A methionine on one helix of the target, a tail assembly chaperone from Streptomycetaceae, lies where the third and fourth helices of a 94-residue minibinder come together.

Target sequence: MATRTFALNTEPHVADIGGTKLEFQPEVFGDEFMDAYVELREAQKAKGVDMDNLVDADPADVRRTVRALRLFLARQMLEDSAELILRLNVVKDGKTLETFRDLDDAEEYAAQHQGARVVDAFRLPTRVIVELLEWVVELFGGGSRPTTSSVASSTPSRQAGKRGTGVSPSRASTPTRGR

Starting binder: GLEELLREAEELARELVRRAPELSDEQIERRVQDLFSKDPSLSAQEEKEILMRFMDEAEREARRRGDMGAYRRLRRQLYRYLIRLVIYGPPPNQ

Modelled complex:
């Protein structure tokens, strides 16, 4: 008789952006990832704007499309990091009048205050958002190791990630734990 | 229609798991792209249904073959395709 222990990853993944740490969930299961994808895809289809054709788009539609990327990332994060990346400030004359999490609420409030505008509280260049999205693929799609300190100069190929390959479908182990 | 694409997704998943050692990441991505480009009028929810069917069958096939590495590789390539589709739109000249 043999007993086997199967461990789930319990440590968050950390992106350090200019000294600010964004923490991502230790594991994100396939149906949760796909739900986040559907929400992002619906936002994109509804506006008809993609990242490659931003020049001709209405600025409000561009803002909503880029916001959808932040929402997708936030669904992969721990709550404190999600709140940080989603926080919106309504600013006027260099001062923050109010903060929001919902873009529509923020825009409604800004419309009631002449000269106010909505800005992201946590500034991220689009390049960084794209890099984070690509990193999410490595974290939750490939099962790659979260650290790079294995054998020095080893190839970052699938061989380097084999130790962390114990990922299994979440539905088999925790049927009601979904988010 | 959608049922035919669901069946094709299952067949493709089984083929890609079986042939994973012979195929490059780019070849796998191309095959996935071809499947999801067949009907550009699909809703996002219909896209999810096809994607989940593909992933579920890939997992089942990999488990049958004792090769869960192939499943994880296909999952990574699928996720990469989806994220690149959202960021960049459909690739030109498929």
């Amino acid at each position: 008789m043999a007993t086997r222990t199967f461990a789930l990853n319990t440590e968050p993944h950390v992106a350090d952006i200019g000294g600010t740490k964004l923490e991502f969930q230790p594991e994100v299961f396939g149906d949760e990832f796909m739900d986040a994808y559907v929400e992002l895809r619906e936002a994109q289809k509804a506006k008809g704007v993609d990242m490659d054709n931003l020049v001709d788009a209405d600025p409000a539609d561009v803002r909503r499309t880029v916001r959808a990327l932040r929402l997708f990332l936030a669904r992969q994060m721990l709550e404190d990091s999600a709140e940080l990346i989603l926080r919106l400030n309504v600013v006027k004359d260099g001062k923050t009048l109010e903060t929001f999490r919902d873009l529509d609420d923020a825009e409604e409030y800004a419309a009631q205050h002449q000269g106010a505008r909505v800005v992201d509280a946590f500034r991220l260049p689009t390049r960084v958002i794209v890099e984070l999205l690509e990193w999410v693929v490595e974290l939750f799609g490939g099962g790659s190791r979260p650290t790079t300190s294995s054998v020095a100069s080893s190839t970052p190929s699938r061989q380097a990630g084999k130790r962390g390959t114990g990922v299994s479908p979440s539905r088999a182990s925790t049927p009601t734990r979904g988010r | 229609g959608l049922e035919e694409l669901l069946r094709e997704a299952e067949e493709l998943a089984r083929e890609l798991v079986r042939r994973a050692p012979e195929l490059s990441d780019e070849q796998i991505e191309r095959r996935v792209q071809d499947l999801f480009s067949k009907d550009p009028s699909l809703s996002a929810q219909e896209e999810k249904e096809i994607l989940m069917r593909f992933m579920d069958e890939a997992e089942r096939e990999a488990r049958r073959r004792g090769d869960m590495g192939a499943y994880r590789r296909l999952r990574r390539q699928l996720y990469r395709y989806l994220i690149r589709l959202v960021i960049y739109g459909p690739p030109p000249n498929q």

That methionine is Met34. Binder helix 3 covers it and pairs charges with the target's Asp35, Arg41 and Lys45, while helix 4 runs from target Gly141 across a hydrophobic surface toward Val130. All structures and outcomes here come from computational predictions of the interface, not from measurements. Each mutant is built on the baseline, meaning the best design so far, and compared with it.

Under R75Q, predicted binding to the target is far worse. Binder Arg75, on helix 4, rests against target Gly141 and hydrogen-bonds to its backbone. The shorter glutamine hardly reaches that glycine, and the binder shifts, taking its Met52 off target Asp31 and Met34. Arginine's long reach probably helps anchor the pose.

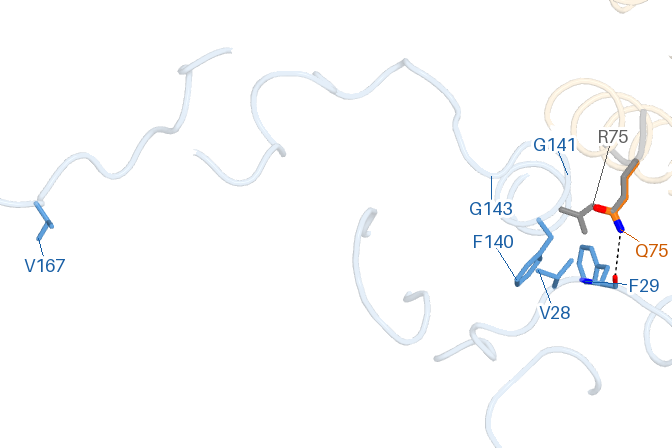
R75Q, with the old side chain in gray, the new one in orange, and target residues including Phe140 and Gly141 in blue. Dashes in these pictures mark polar contacts in a single prediction; the text follows the consensus of the predictions, so the two can differ.

The R72G mutant is predicted to bind more weakly than the baseline. Both residues only graze the region around target Gly141, yet the pose moves, and binder Arg75 trades its bond to that glycine for one to target Phe140. Glycine's flexibility may loosen helix 4.

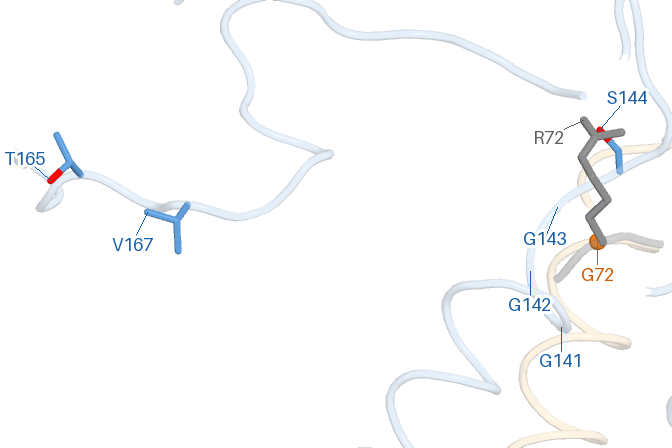
R72G beside target Gly141, Gly142, Gly143 and Ser144.

When K48N is introduced, modelled binding is greatly weakened. On binder helix 3, Lys48 lays its hydrocarbon stem against target Met34 and Val38 and forms a salt bridge with Asp35. The mutant cannot be placed reliably, so its contacts are unknown, but a short, neutral asparagine seems ill suited to either job.

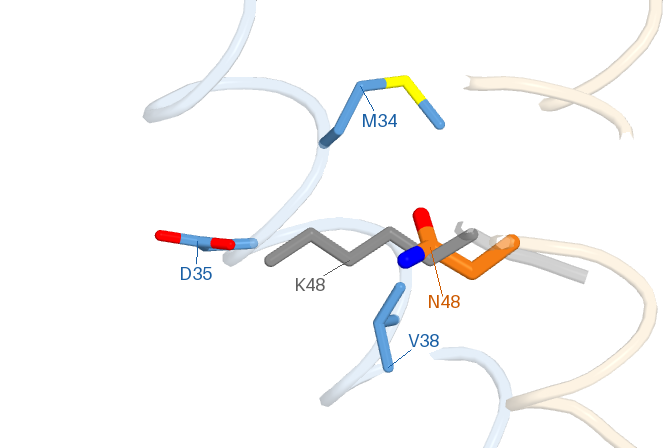
K48N with target Met34, Asp35 and Val38.

With I87D, the predicted association deteriorates sharply. Binder Ile87, late in helix 4, sits against target Val130 and Leu133. No dependable pose emerges for the aspartate mutant, plausibly because burying a charge among hydrophobic side chains is costly.

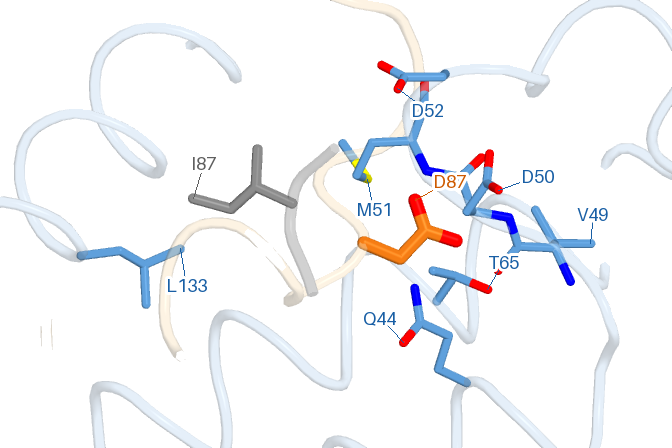
I87D laid onto the baseline's pose, near target Met51, Asp52 and Leu133.

Under I87L, computed binding is far better. Leucine keeps the contacts with target Val130 and Leu133, adds Leu69 and the loop residue Met51, and makes a backbone-to-backbone hydrogen bond with the latter. In the shifted pose, binder Tyr88 also meets target Asp52. Branching farther from the backbone apparently fits this pocket better. The mutant becomes the baseline.

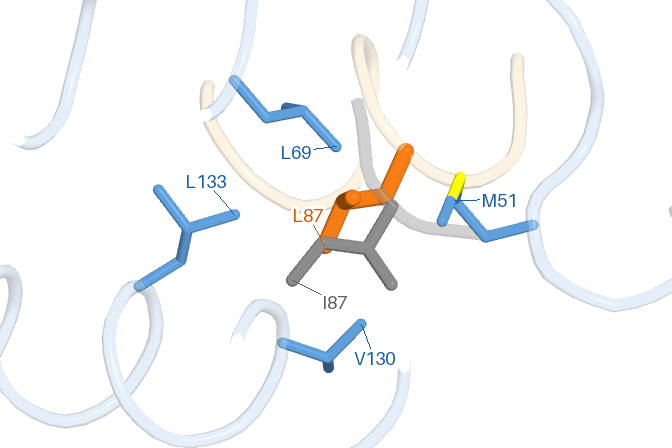
I87L among target Met51, Leu69, Val130 and Leu133.

The double mutant with V86H and Y88H is expected to bind far more weakly than the baseline. On helix 4, His86 hydrogen-bonds to target Gln44 but gives up valine's packing against Tyr37 and Arg41. Binder His88 replaces tyrosine's packing on target Met51 and Asp52 with a hydrogen bond to Asp52. The polar contacts seem not to repay the lost packing, though neither mutation can be blamed alone.

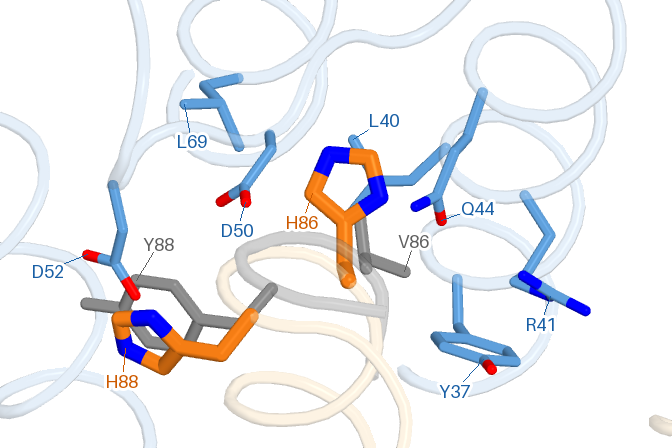
V86H and Y88H with target Tyr37, Arg41, Gln44 and Asp52.

When L74V enters the baseline, predicted binding improves. Neither residue at this helix 4 position keeps steady contact with the target. Elsewhere, binder Met55 gains target Met34 while binder Ala44 leaves target Val38, so the benefit is presumably indirect. L74V is carried forward alongside I87L.

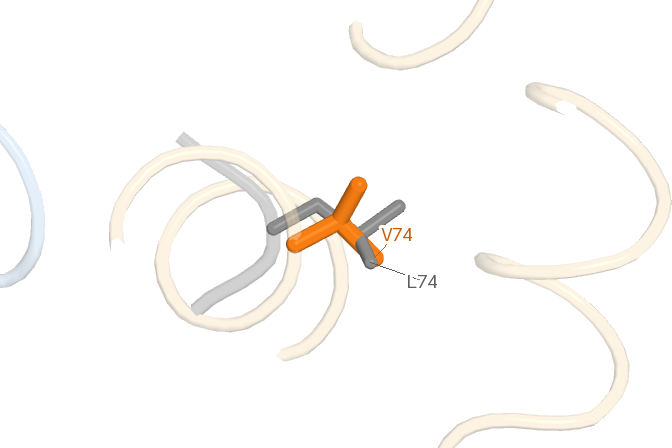
L74V, with the old binder laid onto the new pose and no target residue close enough to draw.

With R72E, the modelled association worsens greatly. Arginine only brushes the stretch from target Gly141 to Arg145, whereas glutamate settles against Gly142. Meanwhile, binder Arg75 loses the bond it now makes to target Phe140, and binder Met55 leaves target Met34. As with glycine here, the damage may lie in disturbing other contacts.

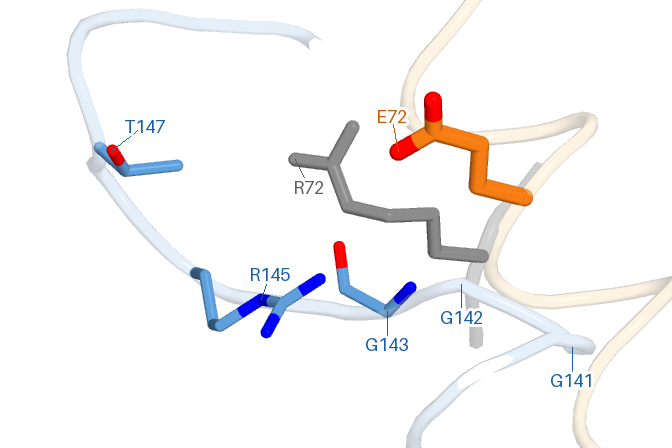
R72E near target Gly141, Gly142, Gly143 and Arg145.

Under Q77N, predicted binding is essentially unaffected. Neither amide at this helix 4 position engages the target consistently, which probably explains why shortening the side chain matters little. The baseline keeps Gln77.

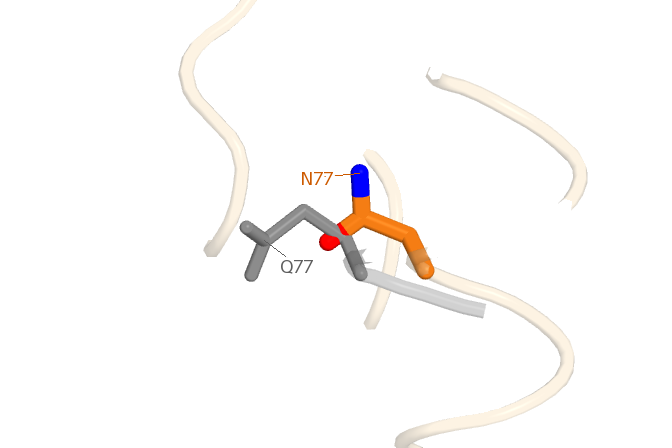
Q77N, with no target residue near enough to be shown.

For the L85S mutant, computed binding is on par with the baseline. Leu85, on binder helix 4, leans on target Arg41, which serine scarcely reaches. Binder Glu47 gains a hydrogen bond to target Tyr37 but loses its salt bridge to Lys45. Gains and losses may roughly cancel, and Leu85 stays.

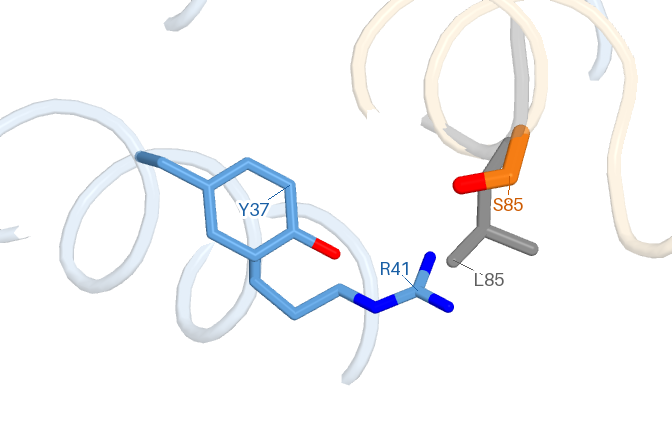
L85S beside target Tyr37 and Arg41.

When Y79M is introduced, predicted binding is much weakened. The ring of Tyr79, on binder helix 4, spans target Phe33, Met34, Val137, Phe140 and Gly141. Methionine retains Phe33 and Val137 and picks up Phe29, but releases the rest. The pose shifts, and binder Arg75 loses its bond to target Gly141. A broad ring likely bridges these target helices better than a flexible chain.

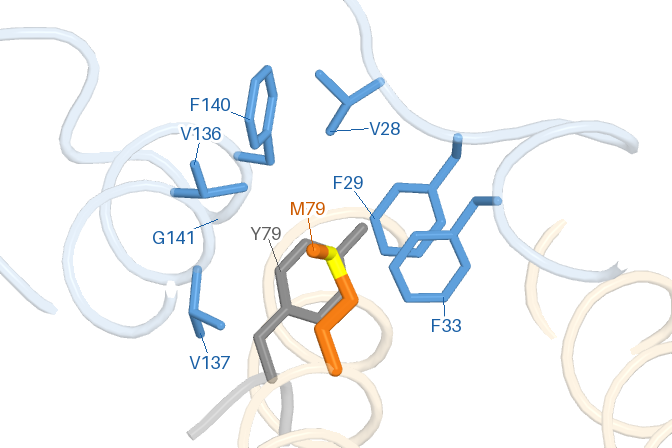
Y79M among target Phe29, Phe33, Val137, Phe140 and Gly141.

With L42A and L51A together, the association is predicted to improve. Binder loop residue 42 keeps its hydrogen bond to target Lys45, since that bond uses the binder's backbone. On helix 3, Ala51 still touches target Met34 but vacates Tyr37, which now hydrogen-bonds to binder Glu47. Less bulk may let this helix settle, although the mutations' contributions cannot be separated. Both join the baseline.

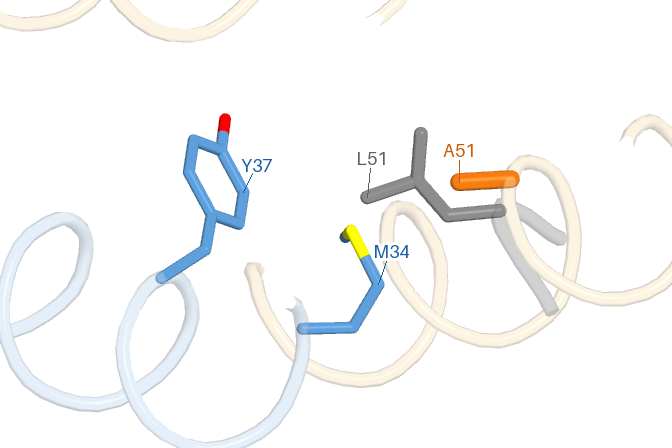
L51A with target Met34 and Tyr37.

Under R75G plus L82F, modelled binding is far worse. On helix 4, Phe82 keeps leucine's contacts with target Met34 and Tyr37 and adds Phe33. Binder Gly75, however, loses arginine's hydrogen bonds to the backbone of target Phe140 and Gly141, and the pose moves. The result echoes R75Q, but leaves the effect of L82F alone unknown.

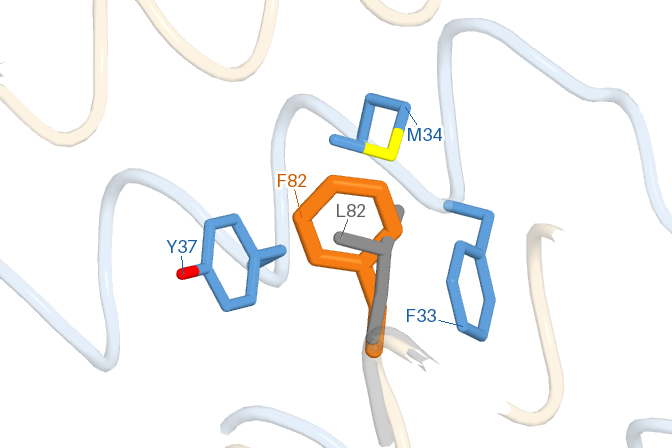
L82F near target Phe33, Met34 and Tyr37, with the old binder laid onto the new pose.

The mutant combining R75W and Y79M has far weaker predicted binding than the baseline. Tryptophan lies against target Phe140 and Gly141 without arginine's hydrogen bonds, and methionine again gives up tyrosine's contacts with those residues. Y79M is already unfavorable alone in an earlier baseline, so this shows only that tryptophan does not rescue it.

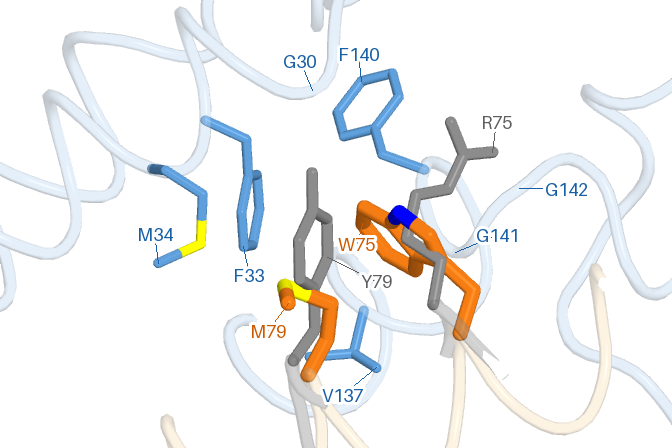
R75W and Y79M with target Phe33, Met34, Val137, Phe140 and Gly141.

When A44Y is added, computed binding weakens. On binder helix 3, tyrosine keeps alanine's contacts with target Val38 and Arg41 and adds Glu42. But the binder shifts, separating its Ala42 from target Lys45 and its Tyr88 from target Met51. Extra bulk here seems to cost contacts elsewhere.

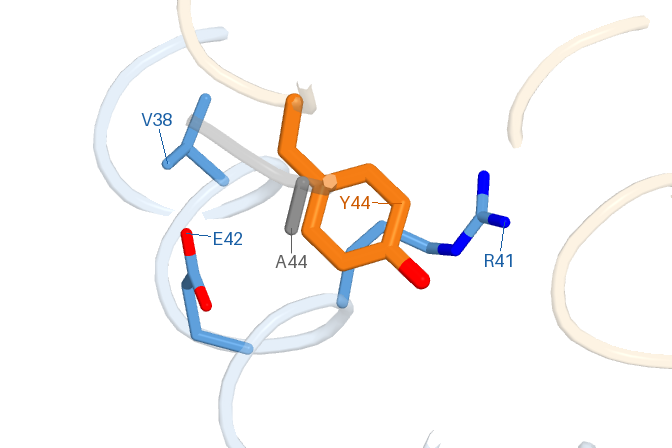
A44Y against target Val38, Arg41 and Glu42.

With K48Y and V86Y, the expected association deteriorates severely. Binder Tyr48 still covers target Met34 and Val38, but offers Asp35 a hydrogen bond in place of a salt bridge. Binder Tyr86 reaches target Thr65 and Leu69 while leaving Tyr37 and Arg41, and the pose changes. The lost charge, the added bulk or both could be responsible.

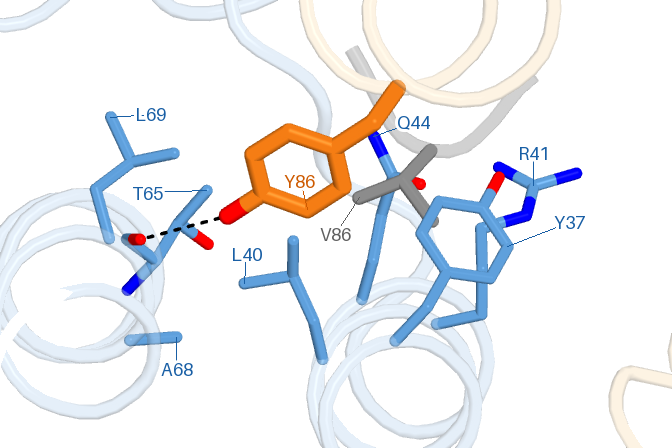
V86Y among target Tyr37, Leu40, Arg41, Gln44, Thr65 and Leu69.

The best design of the series carries L42A, L51A, L74V and I87L. It is predicted to bind far better than the starting binder, and its interface is modelled with confidence.

Final binder: GLEELLREAEELARELVRRAPELSDEQIERRVQDLFSKDPSASAQEEKEIAMRFMDEAEREARRRGDMGAYRRVRRQLYRYLIRLVLYGPPPNQ

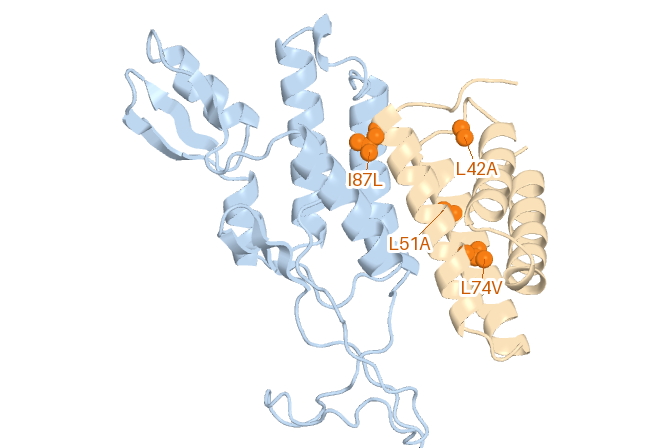
The whole final complex, with the target in pale blue, the binder in pale orange, and the side chains changed by L42A, L51A, L74V and I87L as orange spheres.

For this target, the predictions favor a hydrophobic face on binder helix 4, supported by long, positively charged side chains. Binder position 87 does best with leucine, nestled among target Met51, Leu69, Val130 and Leu133, and position 79 with tyrosine, spanning target Phe33, Val137 and Phe140. Binder Arg75 supplies hydrogen bonds to the target backbone at Phe140 and Gly141, while binder Lys48 combines packing on target Met34 with a salt bridge to Asp35. Arginine is also preferred at binder position 72, despite its light contact.

Smaller side chains are favored elsewhere on the binder: alanine at 44, valine at 74 and, as a pair, alanines at 42 and 51. Valine seems suitable at 86, though the evidence comes only from double mutants, and positions 77 and 85 tolerate the substitutions tried. The predictions argue against a negative charge at 72 or 87, glycine at 72, shorter neutral residues at 48 or 75, methionine in place of the ring at 79, and a bulky aromatic at 44.